Fitting an antibody to a charged surface of a bacterial DNA primase

A surface that mixes arginines, acids and exposed nonpolar side chains poses a chemical problem. Covering its nonpolar groups is favorable, but covering a charge strips away water that a partner must replace. The site studied here, on a DNA primase from Roseobacteraceae, presented such a mixture across its strands and loops, and the binder was an antibody Fv. All structures were computed, and every effect on binding was judged from a model's assessment of the interface rather than measured.

The target sequence was: MTLTNLIDLLAEWLPDGRRIGREWVALNPTRADRSPGSFRINMDNCLWADFATDDKGGDAISLFAYLNGLQQGQAARALAQRLGVQA

The starting heavy and light chains were: VH: EVQLVESGGGLVQPGGSLRLSCVASGLTFDGYSVSWVRQAPGKGLEWVSAILPTGGSIYYSDSVKGRFTISRDSSMNTLYLQMDSLRVEDTAVYFCAREPDVEEPEVVGIGGLFLYWGQGTLVTVSS VL: QSVVTQPPSVSAAPGQKVTISCSGGSFGDENVTASWYQQLPGTAPKLLIYDNNKRPSGIPDRFSGSKSGTSATLDITGLQTGDEADYYCGTFDLSLNSDVFGGGTKLTVL

Modelled complex:
Amino acid sequence: MTLTNLIDLLAEWLPDGRRIGREWVALNPTRADRSPGSFRINMDNCLWADFATDDKGGDAISLFAYLNGLQQGQAARALAQRLGVQA
Amino acid sequence: EVQLVESGGGLVQPGGSLRLSCVASGLTFDGYSVSWVRQAPGKGLEWVSAILPTGGSIYYSDSVKGRFTISRDSSMNTLYLQMDSLRVEDTAVYFCAREPDVEEPEVVGIGGLFLYWGQGTLVTVSS
Amino acid sequence: QSVVTQPPSVSAAPGQKVTISCSGGSFGDENVTASWYQQLPGTAPKLLIYDNNKRPSGIPDRFSGSKSGTSATLDITGLQTGDEADYYCGTFDLSLNSDVFGGGTKLTVL
């Protein structure tokens, strides 16, 4: 996944977020988040963390799983279908 | 009052090592991207390295990869640059810098932002 | 040296306008932005413009920026002798995966 493609996905998944340098910074939609800046995604590699809850992950599959309440295998299949059959 | 203070510069021979420190007051490094930027005497600015809050992701310019190591100590609010295998071309004033506070609700594209700066520390590499 | 090009110097009289250009890098990508820094003699750089055209708090509106096509510009109006400094553009280079600065422009106020 290129940096440009990840920007498009993050804008779709986290539309209230914004880019600061190499990171996407957003409110965490999985909770009643009122502290801007606690939920960050590295746009080079999709490492992500919520510094308020210590939730974290290392890739787009784990982020998609987290945002949609899916098991990692379910998220992998759903994301592959969305991006095409070769994921 | 916000202040970044670099230290650890000095005179060193080629092949030597130095460790730079940058201590912040009035703002935190924890949870923010922080960088080293250098400026050779009479020359322009050159980005050196950055450490990001997500997973401790670390980036280096090609000119220093494998020789320099960036790190931070959140409890001491301090950024470090370990410089090994120093070369004459590493001679420069070294600045630390931090990104803006994240309270701004604006979309910001790709590109590093260096809002807070220290006054720099001079590293001279000379035989 | 920088992969991003600026003129080495510009000059204008007090009260006039000057434009400093910055070209190259990855400016053709819509997601790449420009920033501008002022460096007075003997001091650390100061952020003037970020995200192409936005000013941090405390920067007067006579400093303005824009990005179009493959280049970015800094406009300074109402020039003052205190504006005499070196000016650097900053951006991201996608091929290097690195932050980069232009080579700098020395502004002389005549």

Residues were numbered sequentially along each chain. Each mutant was built from the baseline, the best design so far, and compared with it.

With heavy Leu52 to Ala, heavy Val102 to Asn and light Asp99 to Asn installed, the antibody was predicted to be an inferior binder. It had no reliable pose. Leu52, in the second heavy loop, had rested against target Arg22 and Glu23, while Val102, in the third, had packed on target Gly37 and hydrogen-bonded through its backbone to Arg18. Asp99 had only grazed target Arg22. Lost nonpolar surface may have contributed.

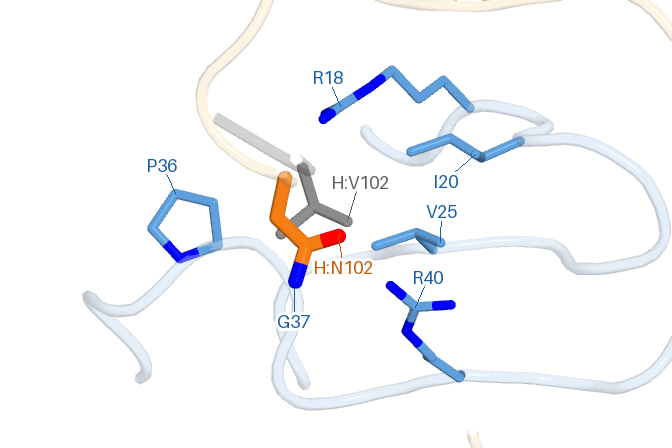
Heavy Val102 to Asn, laid onto the baseline pose near target Arg18, Ile20 and Gly37, with the old side chain gray, the new one orange and target residues blue. Throughout, dashed lines are the polar contacts of just the one model drawn; some don't hold up in repeat predictions, and the text doesn't count them.

The mutant carrying heavy Ser57 to Asp and Pro105 to Gln was modelled as the weaker binder. It could not be placed with confidence. Ser57 had hydrogen-bonded to target Asn42, whereas Pro105 had no steady contact. Either the added charge or a looser third loop could have been responsible.

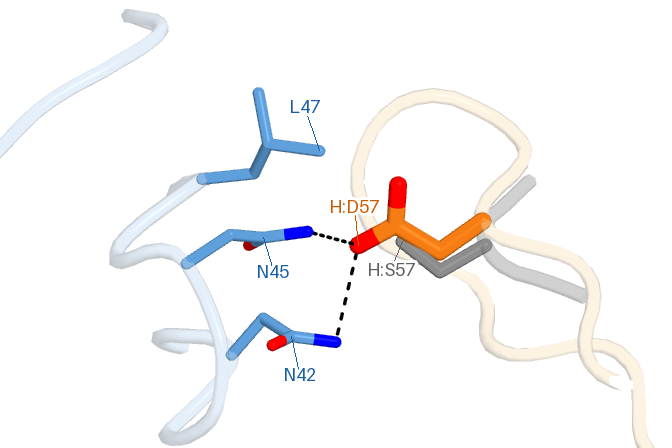
Heavy Ser57 to Asp beside target Asn42, Asn45 and Leu47.

For heavy Tyr59 to Trp with Val108 to Glu, the prediction was a setback, again without a dependable pose. Tyr59 had packed against target Arg22 and Asp44 and hydrogen-bonded to Asn42 and Asp44, a double role that a larger ring without a hydroxyl might not reproduce. Val108 had only skirted target Arg18, Arg19 and Ile20.

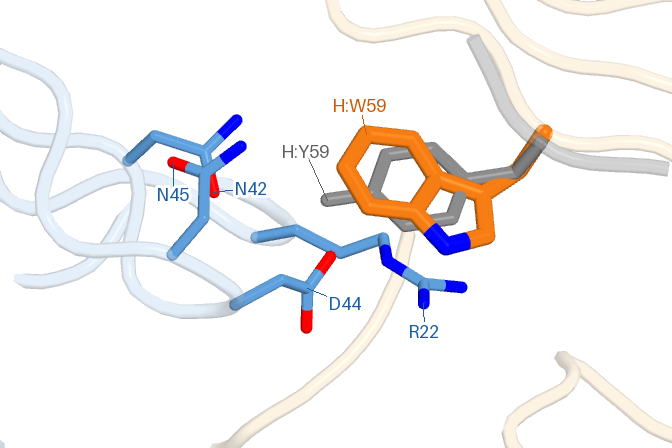
Heavy Tyr59 to Trp beside target Arg22, Asn42 and Asp44.

Heavy Thr54 to Val, heavy Tyr59 to Leu and light Ser98 to Leu gave what was expected to be an inferior binder. Its placement was uncertain. Thr54 and Tyr59 had hydrogen-bonded to target Glu23 and to Asn42 and Asp44, respectively, and Ser98 had brushed Arg22. All three mutations removed hydroxyls, so their effects could not be separated.

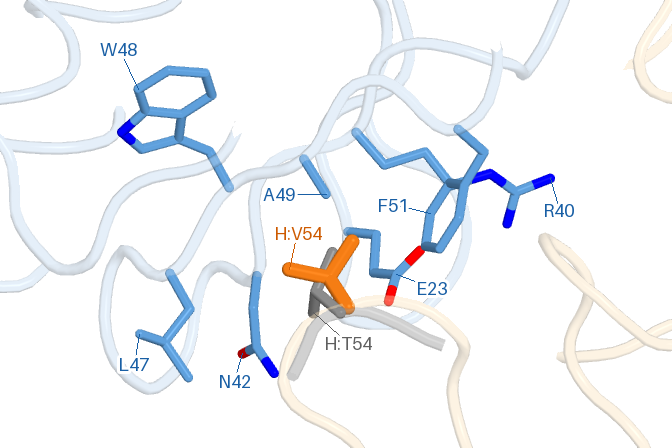
Heavy Thr54 to Val among target Glu23, Arg40, Leu47, Trp48 and Phe51.

The mutant with heavy Tyr59, Glu106 and Val108 each changed to Gln was computed to bind more weakly. No convincing complex emerged. Glutamine can form hydrogen bonds but lacks the flat ring that Tyr59 had laid against target Arg22. Since the other two residues had scarcely reached the target, the tyrosine was the likeliest loss.

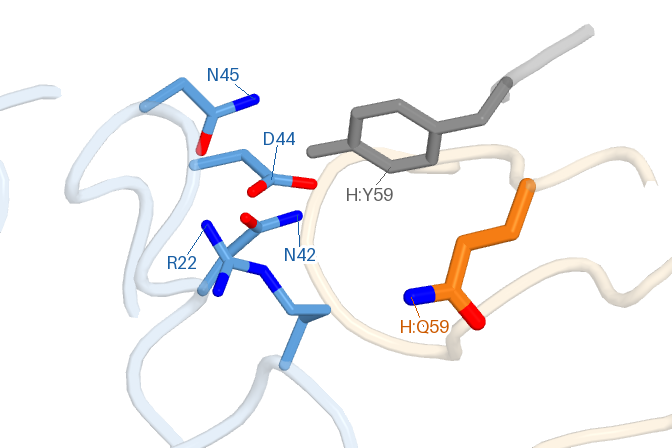
Heavy Tyr59 to Gln beside target Arg22, Asn42 and Asp44.

Heavy Gly31 to His, Pro53 to Ala and Thr54 to Val amounted to a predicted improvement. His31, in the first loop, packed on target Phe51, where glycine had merely grazed Arg40. Ala53 kept the proline's packing on target Arg40 and Phe51 and added a backbone hydrogen bond to Glu23. Val54 gave up the threonine's side-chain bond to target Glu23 but kept the backbone one, and its packing shifted from Glu23 and Ile41 to Trp48 and Phe51 while retaining Arg40 and Leu47. Better coverage of this nonpolar patch plausibly helped, although no single mutation could be credited. All three entered the baseline.

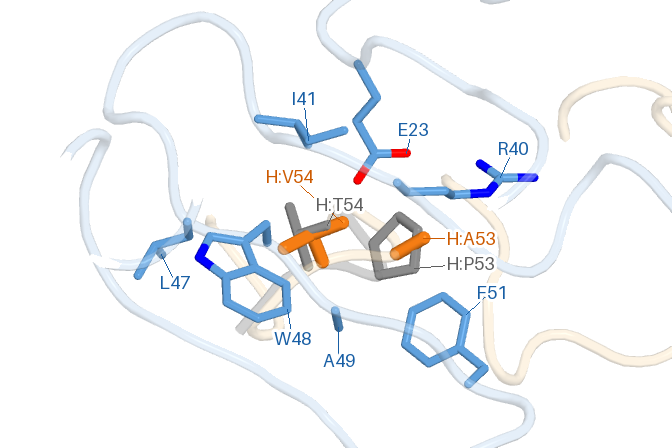
Heavy Thr54 to Val and Pro53 to Ala near target Glu23, Arg40, Leu47, Trp48 and Phe51.

With heavy Ser57 to Asn, heavy Tyr59 to Trp and light Phe92 to Ile in place, the antibody was predicted to be a far inferior binder. It lacked a trustworthy pose. The heavy residues had hydrogen-bonded to target Asn42, and both Tyr59 and Phe92 had packed on Arg22. Aromatic faces suit arginine's flat, charged group, so altering both rings may have been costly.

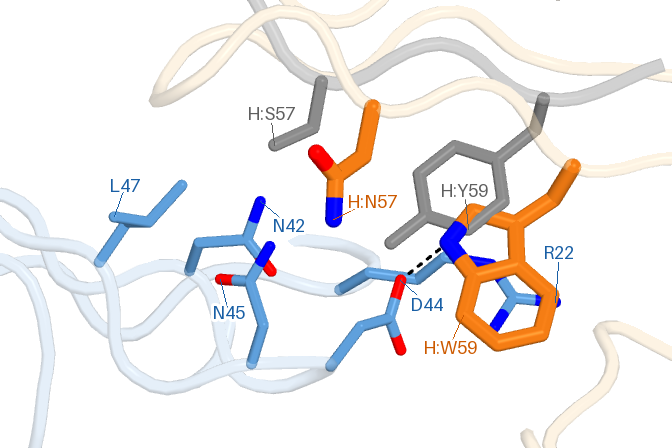
Heavy Tyr59 to Trp and Ser57 to Asn near target Arg22, Asn42 and Asp44.

The mutant bearing heavy Ala53 to Lys and Gly109 to Thr was modelled as much the weaker binder, with no settled placement. Gly109 had made no steady contact, but Ala53 had sat against target Arg40 and Phe51. A long, positive side chain there probably risked both crowding and repulsion.

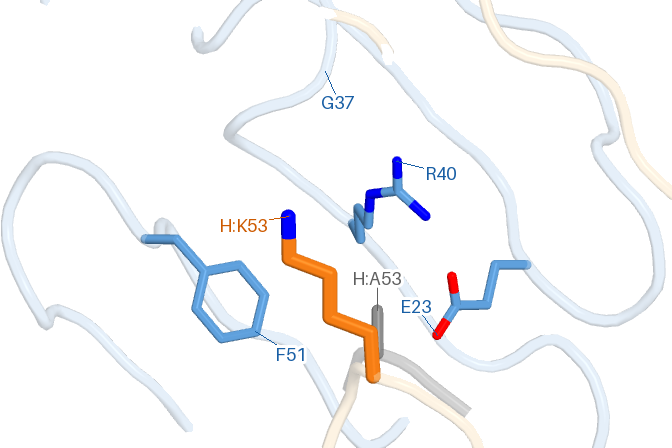
Heavy Ala53 to Lys near target Glu23, Arg40 and Phe51.

For heavy His31 to Thr, heavy Gly109 to Gln and light Phe92 to Gly, the calculation indicated a large setback. The pose was again unresolved. The mutations removed the rings that had met target Phe51 and Arg22, respectively from heavy position 31 and light position 92, a likelier cause than the change at the noncontacting Gly109.

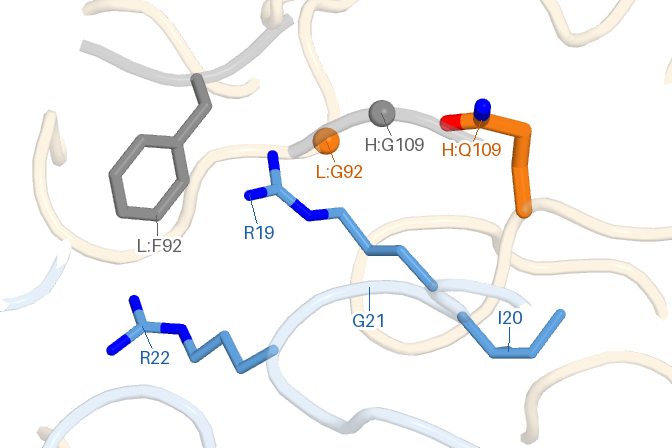
Heavy Gly109 to Gln and light Phe92 to Gly, laid onto the baseline pose near target Arg19, Ile20, Gly21 and Arg22.

Heavy Ser57 to Asp with light Ser98 to Ala produced a binder predicted to be inferior. Yet Asp57 kept the hydrogen bond to target Asn42 and added one to Asn45, and Ala98 grazed Arg22 as the serine had. Elsewhere, heavy Ser33 bonded to target Glu23, and heavy Glu99 and Val102 packed on target Ile20 and Pro36. These contacts did not explain the decline, though placing an acid near target Asp44 may have carried a cost.

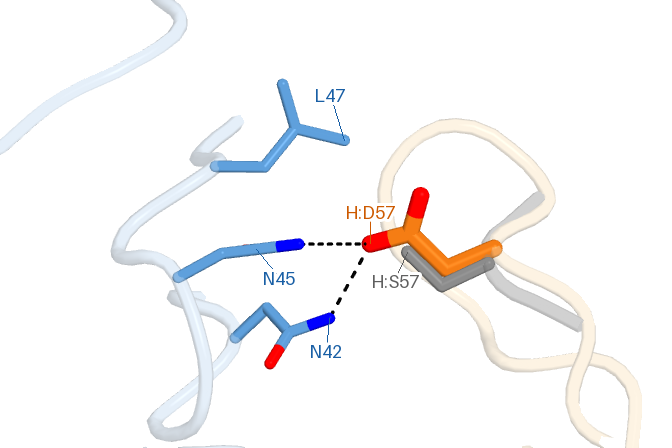
Heavy Ser57 to Asp beside target Asn42, Asn45 and Leu47.

The mutant with heavy Tyr32 to His and Val102 to Ile was computed to be the stronger binder. Position 32 only brushed target Arg40 before and after. Val102 had by this stage made only glancing contact, whereas the longer Ile102 packed on target Ile20, Val25 and Gly37. A closer nonpolar fit was the probable source of the gain, and both mutations were carried forward.

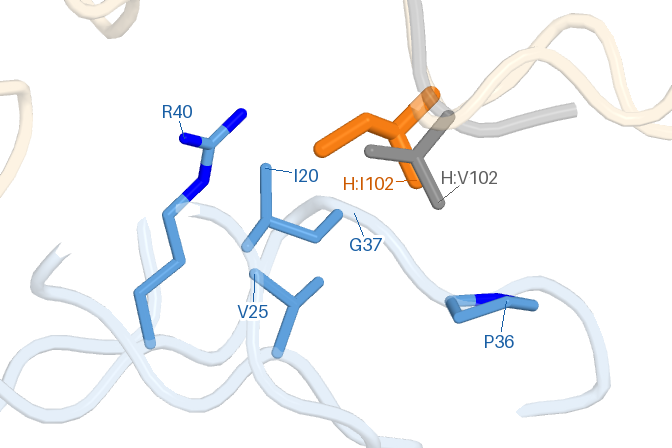
Heavy Val102 to Ile near target Ile20, Val25 and Gly37.

Light Asn31 to Pro with Asp99 to Gly was a severe predicted setback, and no credible pose was found. In this baseline Asp99, in the third light loop, formed a salt bridge with target Arg22, which glycine could not supply. Asn31 had only skimmed target Ile7 and Arg19, but proline might also have distorted the first light loop.

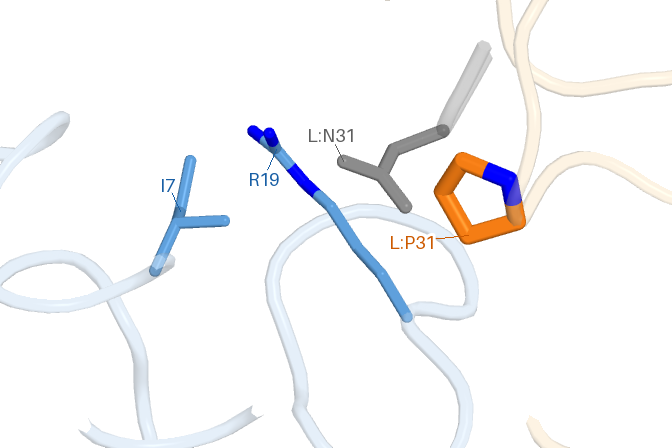
Light Asn31 to Pro near target Ile7 and Arg19.

With heavy Val54 to Leu, Gly109 to Lys and Gly111 to Asp installed, the antibody was expected to be an inferior binder. Leu54 nevertheless touched more of the target, adding Glu23, Ile41, Asn42, Ala49 and Phe51. Asp111 formed a salt bridge with target Arg19, which Lys109 grazed, and heavy Ile110 gained a backbone hydrogen bond to target Gly21. The contacts left the result unexplained, although crowding at position 54 or a lysine beside arginine might have offset them.

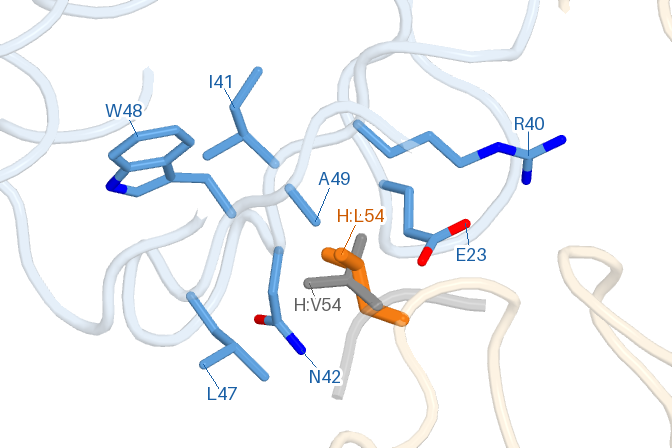
Heavy Val54 to Leu among target Glu23, Arg40, Leu47, Trp48 and Ala49.

The mutant combining heavy Glu99 to Trp and light Asn97 to His was modelled as a far weaker binder. His97 preserved the asparagine's hydrogen bonds to target Arg22 and Asp44. Trp99, however, lost the salt bridge to target Arg40 and hardly reached Glu23. The bridge apparently outweighed any repulsion between the original glutamate and target Glu23.

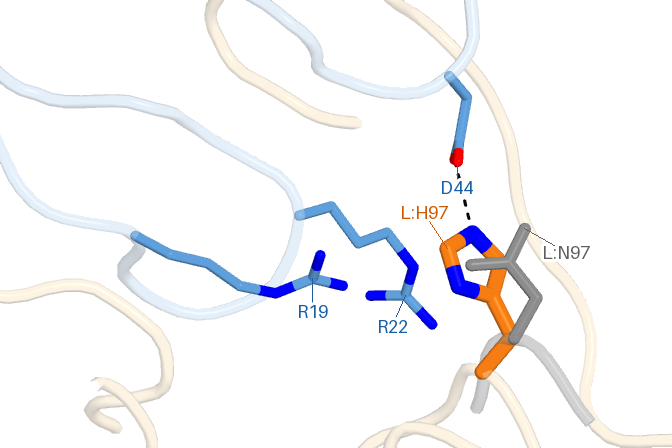
Light Asn97 to His near target Arg19, Arg22 and Asp44.

For heavy Gly109 to Val with Leu113 to Phe, the prediction was an improvement. Val109 lightly touched target Arg18 and Ile20, position 113 still had no steady contact, and heavy Ile110 now packed on target Gly37. Such small changes suggested an indirect effect, perhaps a better-supported third loop. Both mutations joined the baseline.

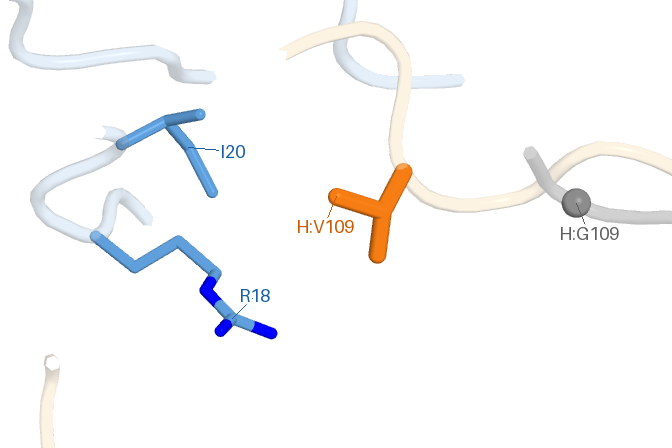
Heavy Gly109 to Val near target Arg18 and Ile20, with the parent binder laid onto the mutant's pose.

Heavy Leu52 to Met, Ser57 to Thr and Val107 to Gly gave a binder predicted to be equivalent. Met52 packed on target Arg22 and Glu23 as leucine had. Thr57 kept the bond that serine by then made to target Asn45 but lost that to Asn42, and Gly107 brushed target Pro36. Heavy Val109 gained packing on target Ile20 as heavy Ile110 lost it on Gly37. The changes seemed to balance, and the baseline was retained.

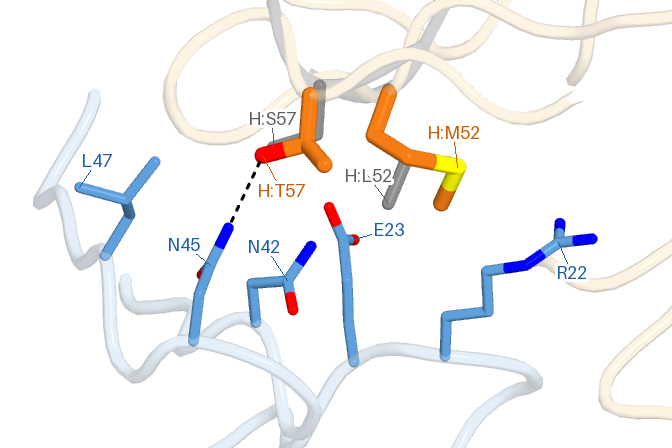
Heavy Leu52 to Met and Ser57 to Thr near target Arg22, Glu23, Asn42 and Asn45.

The best design therefore carried heavy His31, His32, Ala53, Val54, Ile102, Val109 and Phe113, with the light chain unchanged. It was predicted to bind far better than the start, with moderate confidence in the interface.

Its sequences were: VH: EVQLVESGGGLVQPGGSLRLSCVASGLTFDHHSVSWVRQAPGKGLEWVSAILAVGGSIYYSDSVKGRFTISRDSSMNTLYLQMDSLRVEDTAVYFCAREPDIEEPEVVVIGGFFLYWGQGTLVTVSS VL: QSVVTQPPSVSAAPGQKVTISCSGGSFGDENVTASWYQQLPGTAPKLLIYDNNKRPSGIPDRFSGSKSGTSATLDITGLQTGDEADYYCGTFDLSLNSDVFGGGTKLTVL

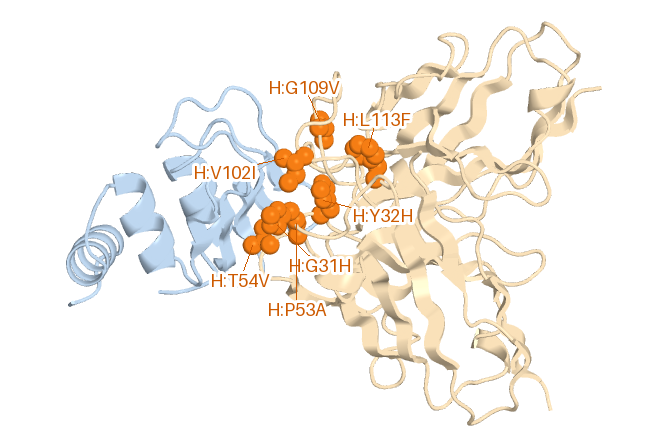
The final complex, with the target pale blue, the binder pale orange and side chains that differ from the start as orange spheres.

The predictions favored acidic partners for the target's arginines: heavy Glu99 for Arg40, light Asp99 for Arg22 and, in the final pose, light Asp51 for Arg18. Target Arg22 was also enclosed by heavy Trp47, Leu52 and Tyr59 and light Phe92. The patch around target Leu47, Trp48 and Phe51 suited compact nonpolar residues at heavy 53 and 54 and a ring at heavy 31, while the Gly37 loop suited isoleucines at heavy 102 and 110. Target Asn42, Asp44 and Asn45 called for neutral hydrogen-bonding groups at heavy 57 and 59 and light 97. Although mutations were always tested in combination, the predictions argued against replacing heavy Tyr59 or light Phe92, removing the salt bridges to target Arg22 and Arg40, putting a charge at heavy 53 or 57, or assuming that more contacts meant tighter binding.